# Editing a nanobody against a NifU family protein

The target is a NifU family protein, or possibly one domain of it: MDEVSVAAAVEELRRPLRADGADLVLVRADPRTALVELRLELDGVGCAECILPPERLAEVVADVLRRGIPQEFELVLHDPRIPPA

The starting nanobody, numbered sequentially along its chain: QVQLVESGGGSVQAGGSLRLSCAASGSISSFNAMAWFRQAPGKGREGVAVIFETTTYADAVKGRFTISQDNAKNTLYLQMNSLKPEDTAMYYCAASFILLSKRQLFREDFYDYWGQGTQVTVSS

Predicted structure:
Amino acid sequence: MDEVSVAAAVEELRRPLRADGADLVLVRADPRTALVELRLELDGVGCAECILPPERLAEVVADVLRRGIPQEFELVLHDPRIPPA
Amino acid sequence: QVQLVESGGGSVQAGGSLRLSCAASGSISSFNAMAWFRQAPGKGREGVAVIFETTTYADAVKGRFTISQDNAKNTLYLQMNSLKPEDTAMYYCAASFILLSKRQLFREDFYDYWGQGTQVTVSS
């Protein structure tokens, strides 16, 4: 997977998130394991429940990344709204 | 590469109905939001109706307009009933892949795909 494509796709998602006071952090992109690891940041958000529910948000994030990243990869998205196991 | 083309505009008397269509050159099921906006002469562009998880309408059109989509035909619709002279505007179809929040529904800056518009004129 191409690091430039990963960074560009993530930046596209950051634009609407920052508009609500949220953000998306690229934790790592590992081409050896084809892993993209992201963390949703909600510290500045005024209305966390206005953002898509965790399951739906993960689907949209995956769809945007698939459009922007030509290679196969596995997504890990850390969403603070999901309680720890 | 996605193109949106509106049709169905025209002139109608107050109280009449029109149905707008927006044909897409790519699959509309890929968009996570599709919307109709309108712009009257000398005014800013305003949101009319959005499909994002559910449907949402501007207060001025609630109960009179219905947004819908047909994924098999790659087409978005706006059924406009009980039309008023105040509904006179250029109507635009818009779409987004990246809309993530219920607070963004009528923010035109989060819609990256736009049609050229179709004119609706409602005479008294």

All structures and binding outcomes here are computed predictions, not measurements.

## Round 1: L100P

Leu100, in the nanobody's CDR3 loop, lies against the target's Pro16, Leu17, Leu57 and Val60, and its backbone hydrogen-bonds to that of the target's Leu52. With proline here, predicted affinity is far lower, so the starting design remains the parent sequence. No reliable complex emerges, which leaves the cause open and says little about proline in other surroundings.

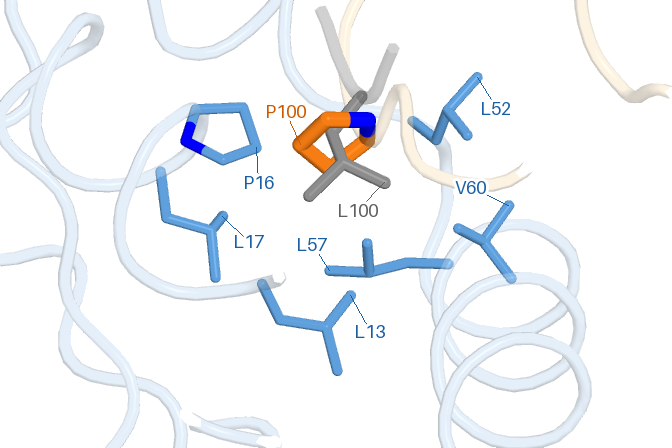
L100P near target Pro16, Leu17, Leu57 and Val60, with the old side chain gray, the new one orange and target residues blue. In every panel, a dashed line is a polar contact in that particular model; the text counts only contacts that most of the models share.

## Round 2: I98L

Ile98 in CDR3 touches the target's Glu12 and Pro16. Leucine leaves predicted affinity about level, and the parent sequence stands. The new side chain meets target Val64 instead, apparently trading one modest contact patch for another.

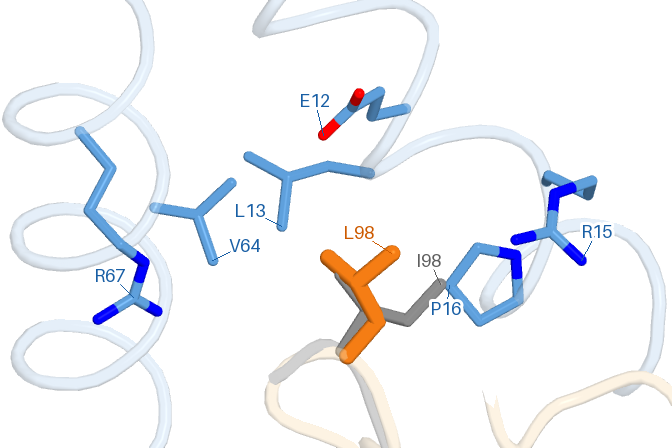
I98L beside target Glu12, Pro16 and Val64.

## Round 3: F97H/K102P/E108P

In CDR3, Phe97 rests on the target's Arg67, Lys102 shares a backbone hydrogen bond with target Cys50, and Glu108 has no lasting contact. The variant comes out behind in the prediction and is dropped. His97 still meets Arg67 and Pro108 stays clear of the target, while Pro102 touches Cys50 without the hydrogen bond. Proline has no amide hydrogen to donate, which could explain the setback, although no edit is isolated.

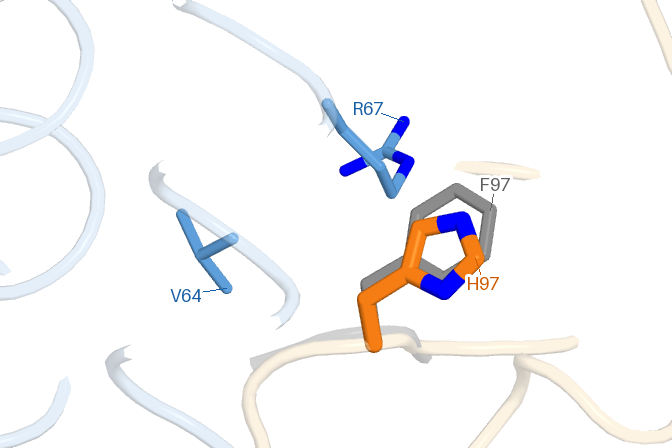
F97H beside target Val64 and Arg67.

## Round 4: L105I

Leu105 in CDR3 has no persistent contact with the target. With isoleucine, the nanobody is more likely to bind, by the model, and this becomes the parent sequence. Ile105 makes no steady contact either, but the nanobody's Ile98 now reaches target Val64. The branched side chain may help indirectly by adjusting the loop's shape.

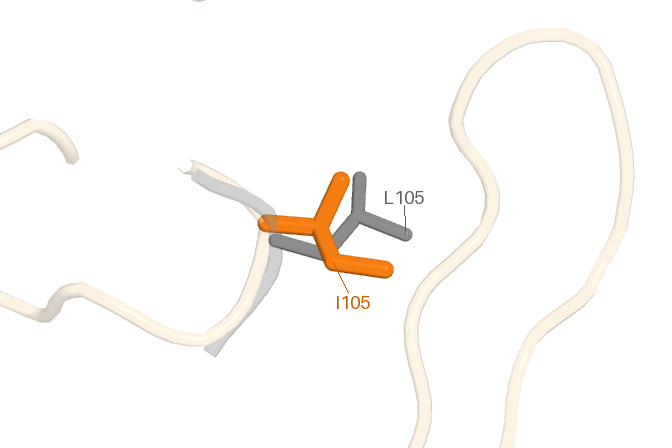
L105I, with no target residue near enough to be drawn.

## Round 5: I98F

The nanobody's Ile98 now sits against target Pro16 and Val64. Phenylalanine is inferior by the score and is not kept. It retains Pro16 but loses Val64, and the salt bridge from nanobody Asp112 to target Arg15 disappears. A rigid ring probably fits this spot less well than a compact side chain.

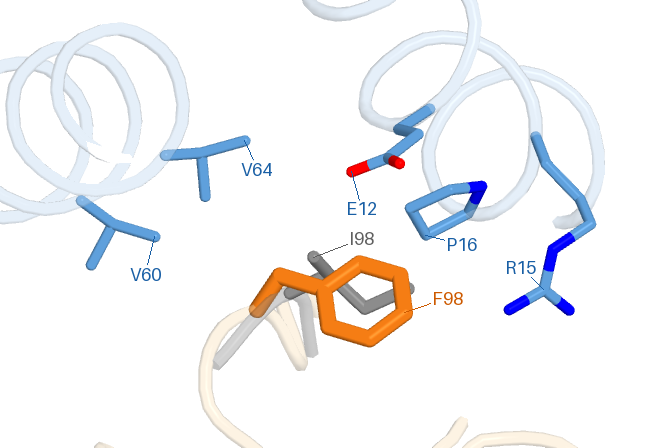
I98F among target Arg15, Pro16 and Val64.

## Round 6: I98T/Q104L

Ile98 contacts the target's Pro16 and Val64, while Gln104, also in CDR3, leans on Pro16 and hydrogen-bonds to its backbone. Predicted affinity is essentially unchanged, so the parent sequence stays. Thr98 keeps only Val64, and Leu104 exchanges the hydrogen bond for nonpolar contact with target Pro16 and Ala19. Nanobody Leu100 loses Pro16, and Asp112 loses its salt bridge. Gains and losses may cancel.

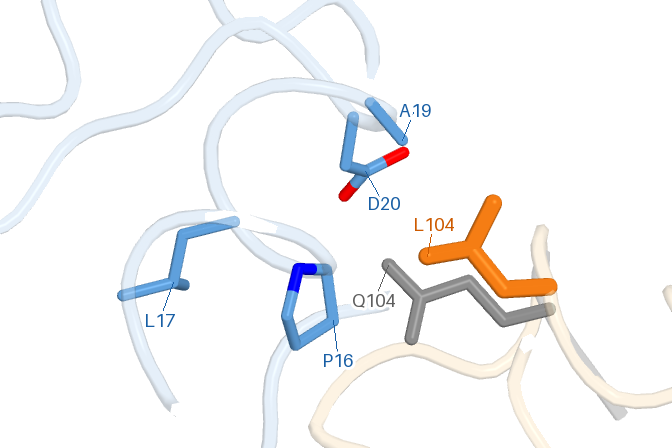
Q104L near target Pro16, Ala19 and Asp20.

## Round 7: F97H/L100V

The nanobody's Phe97 lies against target Arg67, and Leu100 covers the hydrophobic patch of Pro16, Leu17, Leu57 and Val60. This pair comes out ahead in the prediction, and both edits are carried forward. His97 stays on Arg67. Val100 gives up Val60 but keeps the rest, including the backbone bond to target Leu52, while Ile98 loses Val64. More packing clearly isn't the explanation. A polar ring may suit the arginine, or a shorter side chain may seat the loop better.

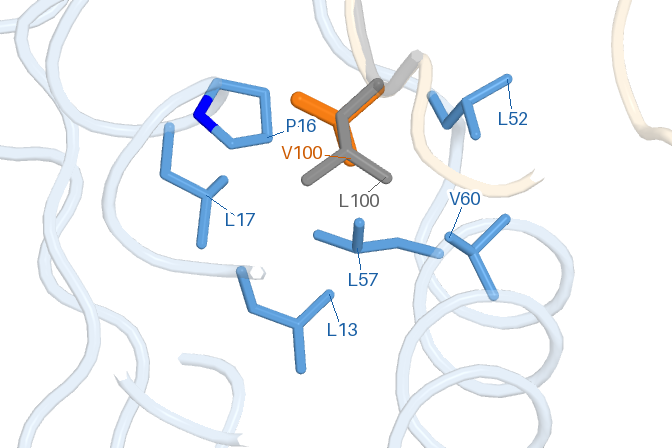
L100V facing target Pro16, Leu17, Leu57 and Val60.

## Round 8: S96T/V100P/D112Q

In CDR3, Ser96 has no steady target contact, Val100 touches target Pro16, Leu17 and Leu57, and Asp112 sits near the like-charged target Glu12. Predicted affinity is higher, making this the new parent sequence.

Thr96 remains out of contact, and Gln112 replaces the likely repulsion with a hydrogen bond to Glu12. Pro100 loses Leu57 but keeps Pro16, Leu17 and the backbone bond to Leu52, presumably through its carbonyl. Nanobody Ser101 shifts its packing from target Asp20 to Cys50 and Ile51, and Gln104 settles against Asp20. Charge relief and a stiffer loop are both plausible contributors. The contrast with round 1 suggests that proline's effect depends on the surrounding sequence.

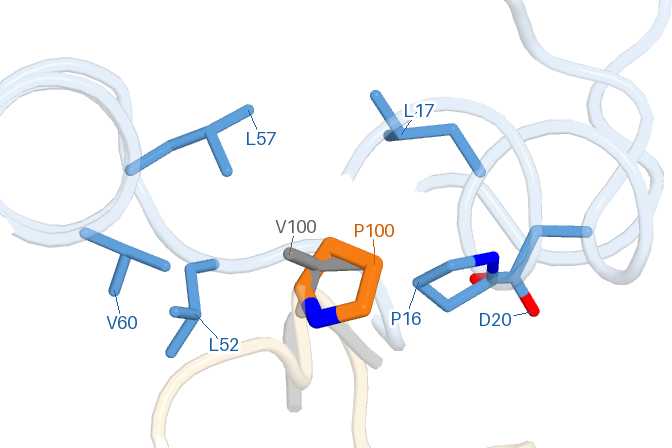
V100P near target Pro16, Leu17 and Leu52.

## Round 9: P100I

The nanobody's Pro100 contacts target Pro16 and Leu17 and bonds to the Leu52 backbone. Isoleucine makes the design less likely to bind, by the model, so proline stays. Ile100 keeps those contacts and adds Leu57, but nanobody Gln104 leaves target Asp20 for a hydrogen bond to the Pro16 backbone. In this sequence, the loop shape that proline supports seems to outweigh extra hydrophobic reach.

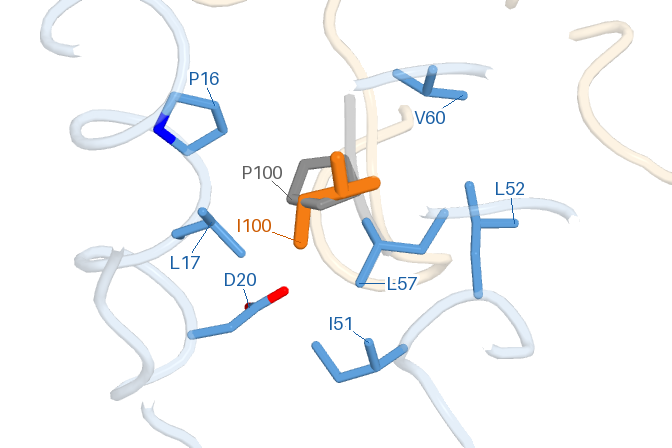
P100I facing target Pro16, Leu17, Leu52 and Leu57.

## Round 10: N32L/I98W/R107V

Asn32 in CDR1 only grazes target Val60, Ile98 rests on Pro16 and Val64, and Arg107 in CDR3 just brushes Ala19. The combination falls far behind in the prediction and is discarded.

Leu32 meets Val60, and Val107 makes no lasting contact. Trp98 spreads across target Leu13, Pro16, Leu17, Leu57, Val60, Val61 and Val64 and hydrogen-bonds to the Leu13 backbone. Nanobody Arg103 gains a salt bridge to Asp20, yet the hydrogen bonds from His97 to Arg67 and from Gln104 to Asp20 vanish. The bulky ring may displace the loop, though the other edits could share responsibility.

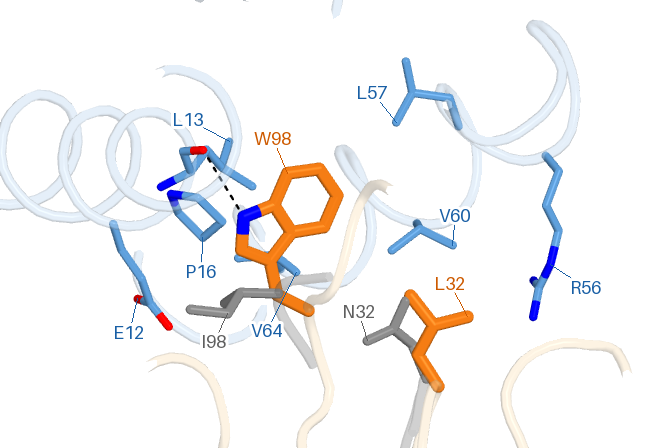
I98W and N32L near target Leu13, Pro16, Val60 and Val64.

## Round 11: F110L

Phe110 in CDR3 covers Arg15, Pro16 and Ala19 on a target helix. With leucine, predicted affinity is much lower, and the parent sequence is retained. Leu110 reaches only Pro16, nanobody Ile98 loses that residue, and nanobody Arg107 comes near the like-charged Arg15. A broad, flat ring probably spans this surface as a branched chain cannot.

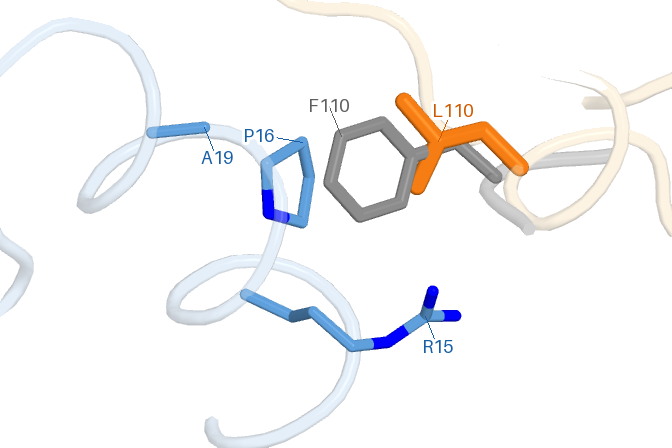
F110L against target Arg15, Pro16 and Ala19.

## Round 12: F110M

The nanobody's Phe110, lying across target Arg15, Pro16 and Ala19, now becomes methionine. The result is far inferior by the score, and phenylalanine stays. Met110 also touches only Pro16, suggesting that hydrophobicity and flexibility cannot replace the aromatic face.

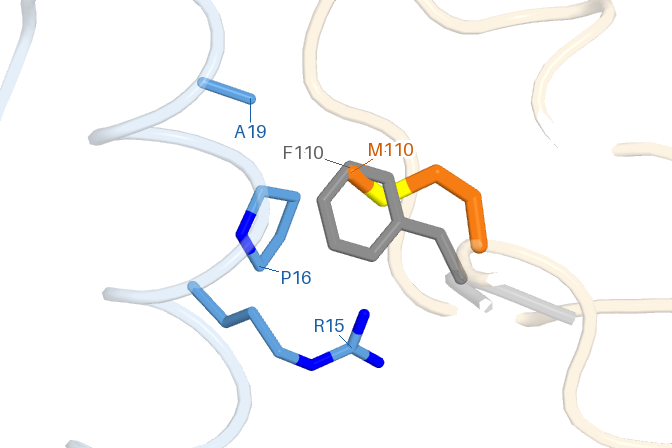
F110M against target Arg15, Pro16 and Ala19.

## Round 13: E53Y/I98F

Glu53 in CDR2 touches target Leu52 and forms a salt bridge with Arg56, while Ile98 meets Pro16 and Val64. By the model, this variant is much less likely to bind, and it is set aside. Its placement on the target is too uncertain to read contacts. Phe98 was already unfavorable in round 5, and removing the charge opposite Arg56 may add to the cost.

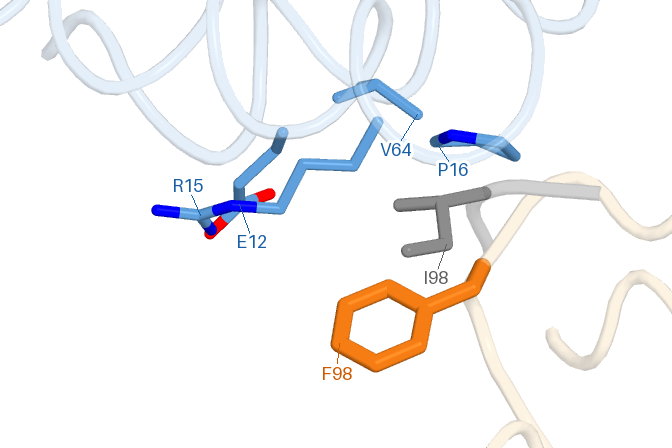
I98F near target Glu12, Pro16 and Val64.

## Round 14: R103L/F110T

Arg103 in CDR3 lies along the target's loop residues Cys47 and Cys50, and Phe110 covers Arg15, Pro16 and Ala19. Predicted affinity drops sharply, so neither edit is kept. Leu103 preserves both cysteine contacts and adds target Asp20, but Thr110 has no steady contact, and nanobody His97 loses its hydrogen bond to Arg67. Given rounds 11 and 12, the missing ring is the likelier cause.

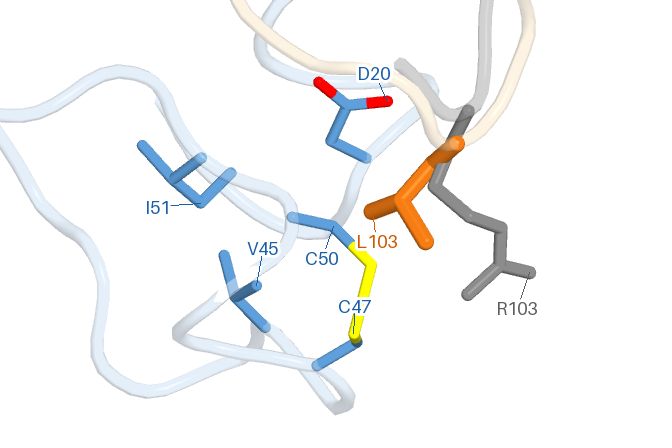
R103L beside target Asp20, Cys47 and Cys50.

## Round 15: P100H/Q112N

The nanobody's Pro100 touches target Pro16 and Leu17 and bonds to Leu52, while Gln112 hydrogen-bonds to Glu12. The pair comes out far behind in the prediction, leaving the parent sequence in place.

The whole nanobody shifts. His100 adds contacts with target Asp20 and Ile51 and bonds to the Pro16 backbone instead of Leu52, and Asn112 bonds to the Glu12 backbone. Nanobody His97 moves from its Arg67 bond to Glu12, and Phe52 and Glu53 lift off Leu52. A polar ring may be ill suited to the hydrophobic patch, though its effect is not separated from the other edit.

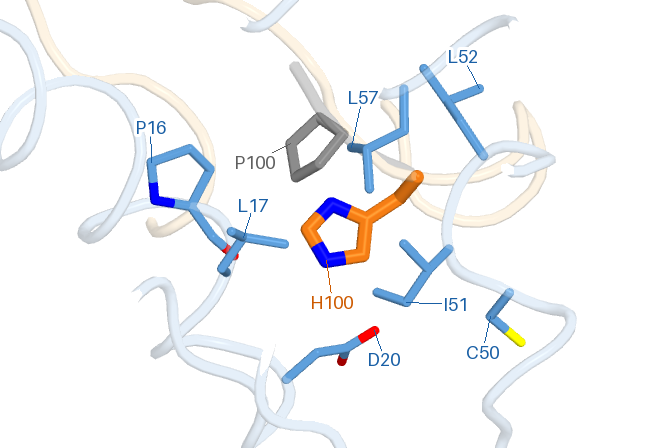
P100H among target Pro16, Leu17, Asp20 and Ile51.

## Round 16: S30A/F52R/D109A

Ser30 in CDR1 skims target Asp63 and Arg67, Phe52 in CDR2 rests on target Leu52, and the backbone of Asp109 in CDR3 hydrogen-bonds to target Arg15. Predicted affinity is far lower, and the edits are rejected. No dependable structure results, so the cause is uncertain, but arginine is a poor chemical match for a leucine surface.

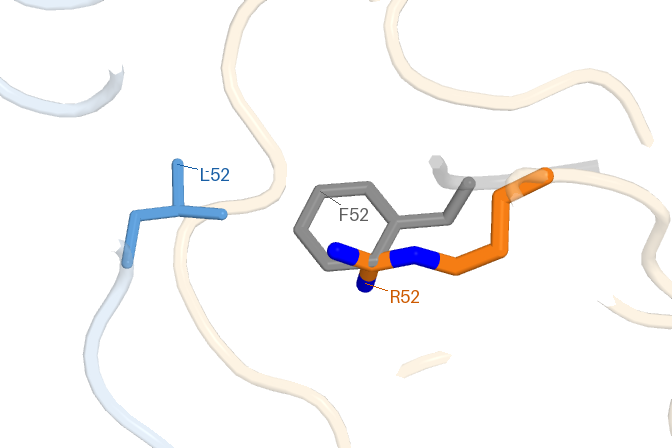
F52R beside target Leu52.

## What this target wants from a binder

The best design is the parent sequence from round 8, carrying S96T/F97H/L100P/L105I/D112Q. Its predicted affinity is far higher than that of the starting design, and its interface is modelled with confidence.

Final sequence: QVQLVESGGGSVQAGGSLRLSCAASGSISSFNAMAWFRQAPGKGREGVAVIFETTTYADAVKGRFTISQDNAKNTLYLQMNSLKPEDTAMYYCAATHILPSKRQIFREDFYQYWGQGTQVTVSS

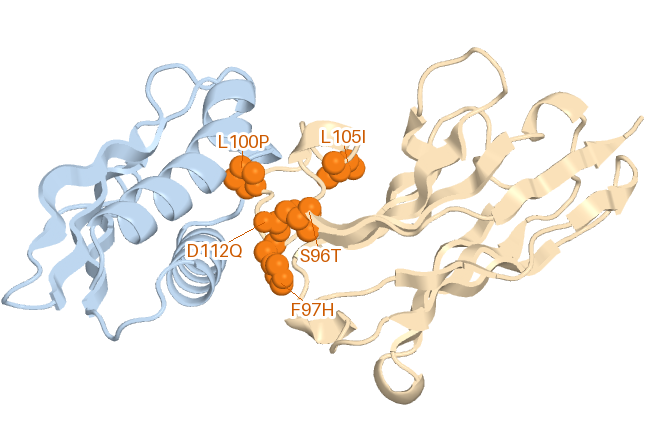
The whole final complex, with the target pale blue, the nanobody pale orange and side chains that differ from the start as orange spheres.

The predictions favor an interface carried mainly by CDR3. The clearest preference is for Phe110 across target Arg15, Pro16 and Ala19. Nanobody position 98 suits a compact side chain near Pro16 and Val64. Position 100 suits a small nonpolar residue on Pro16 and Leu17, with proline favored in the final sequence but not the starting one. Isoleucine at 105 appears to help indirectly.

Polar contacts surround this core, although their separate contributions are untested. Nanobody His97 hydrogen-bonds to target Asp63 and Arg67, Ser101 and Gln104 to Asp20, and the neutral Gln112 to Glu12. Backbone bonds join nanobody positions 100, 102 and 109 to target Leu52, Cys50 and Arg15, respectively. CDR2 supplies Phe52 against Leu52 and the acidic Glu53 opposite Arg56.

The predictions disfavor losing the ring at 110 or adding one at 98. Less certainly, they argue against histidine at 100, proline at 102, an acid facing Glu12 and replacement of the CDR2 contacts. Extra packing does not by itself improve a design, and it seems least useful when it disturbs the loop's existing hydrogen bonds.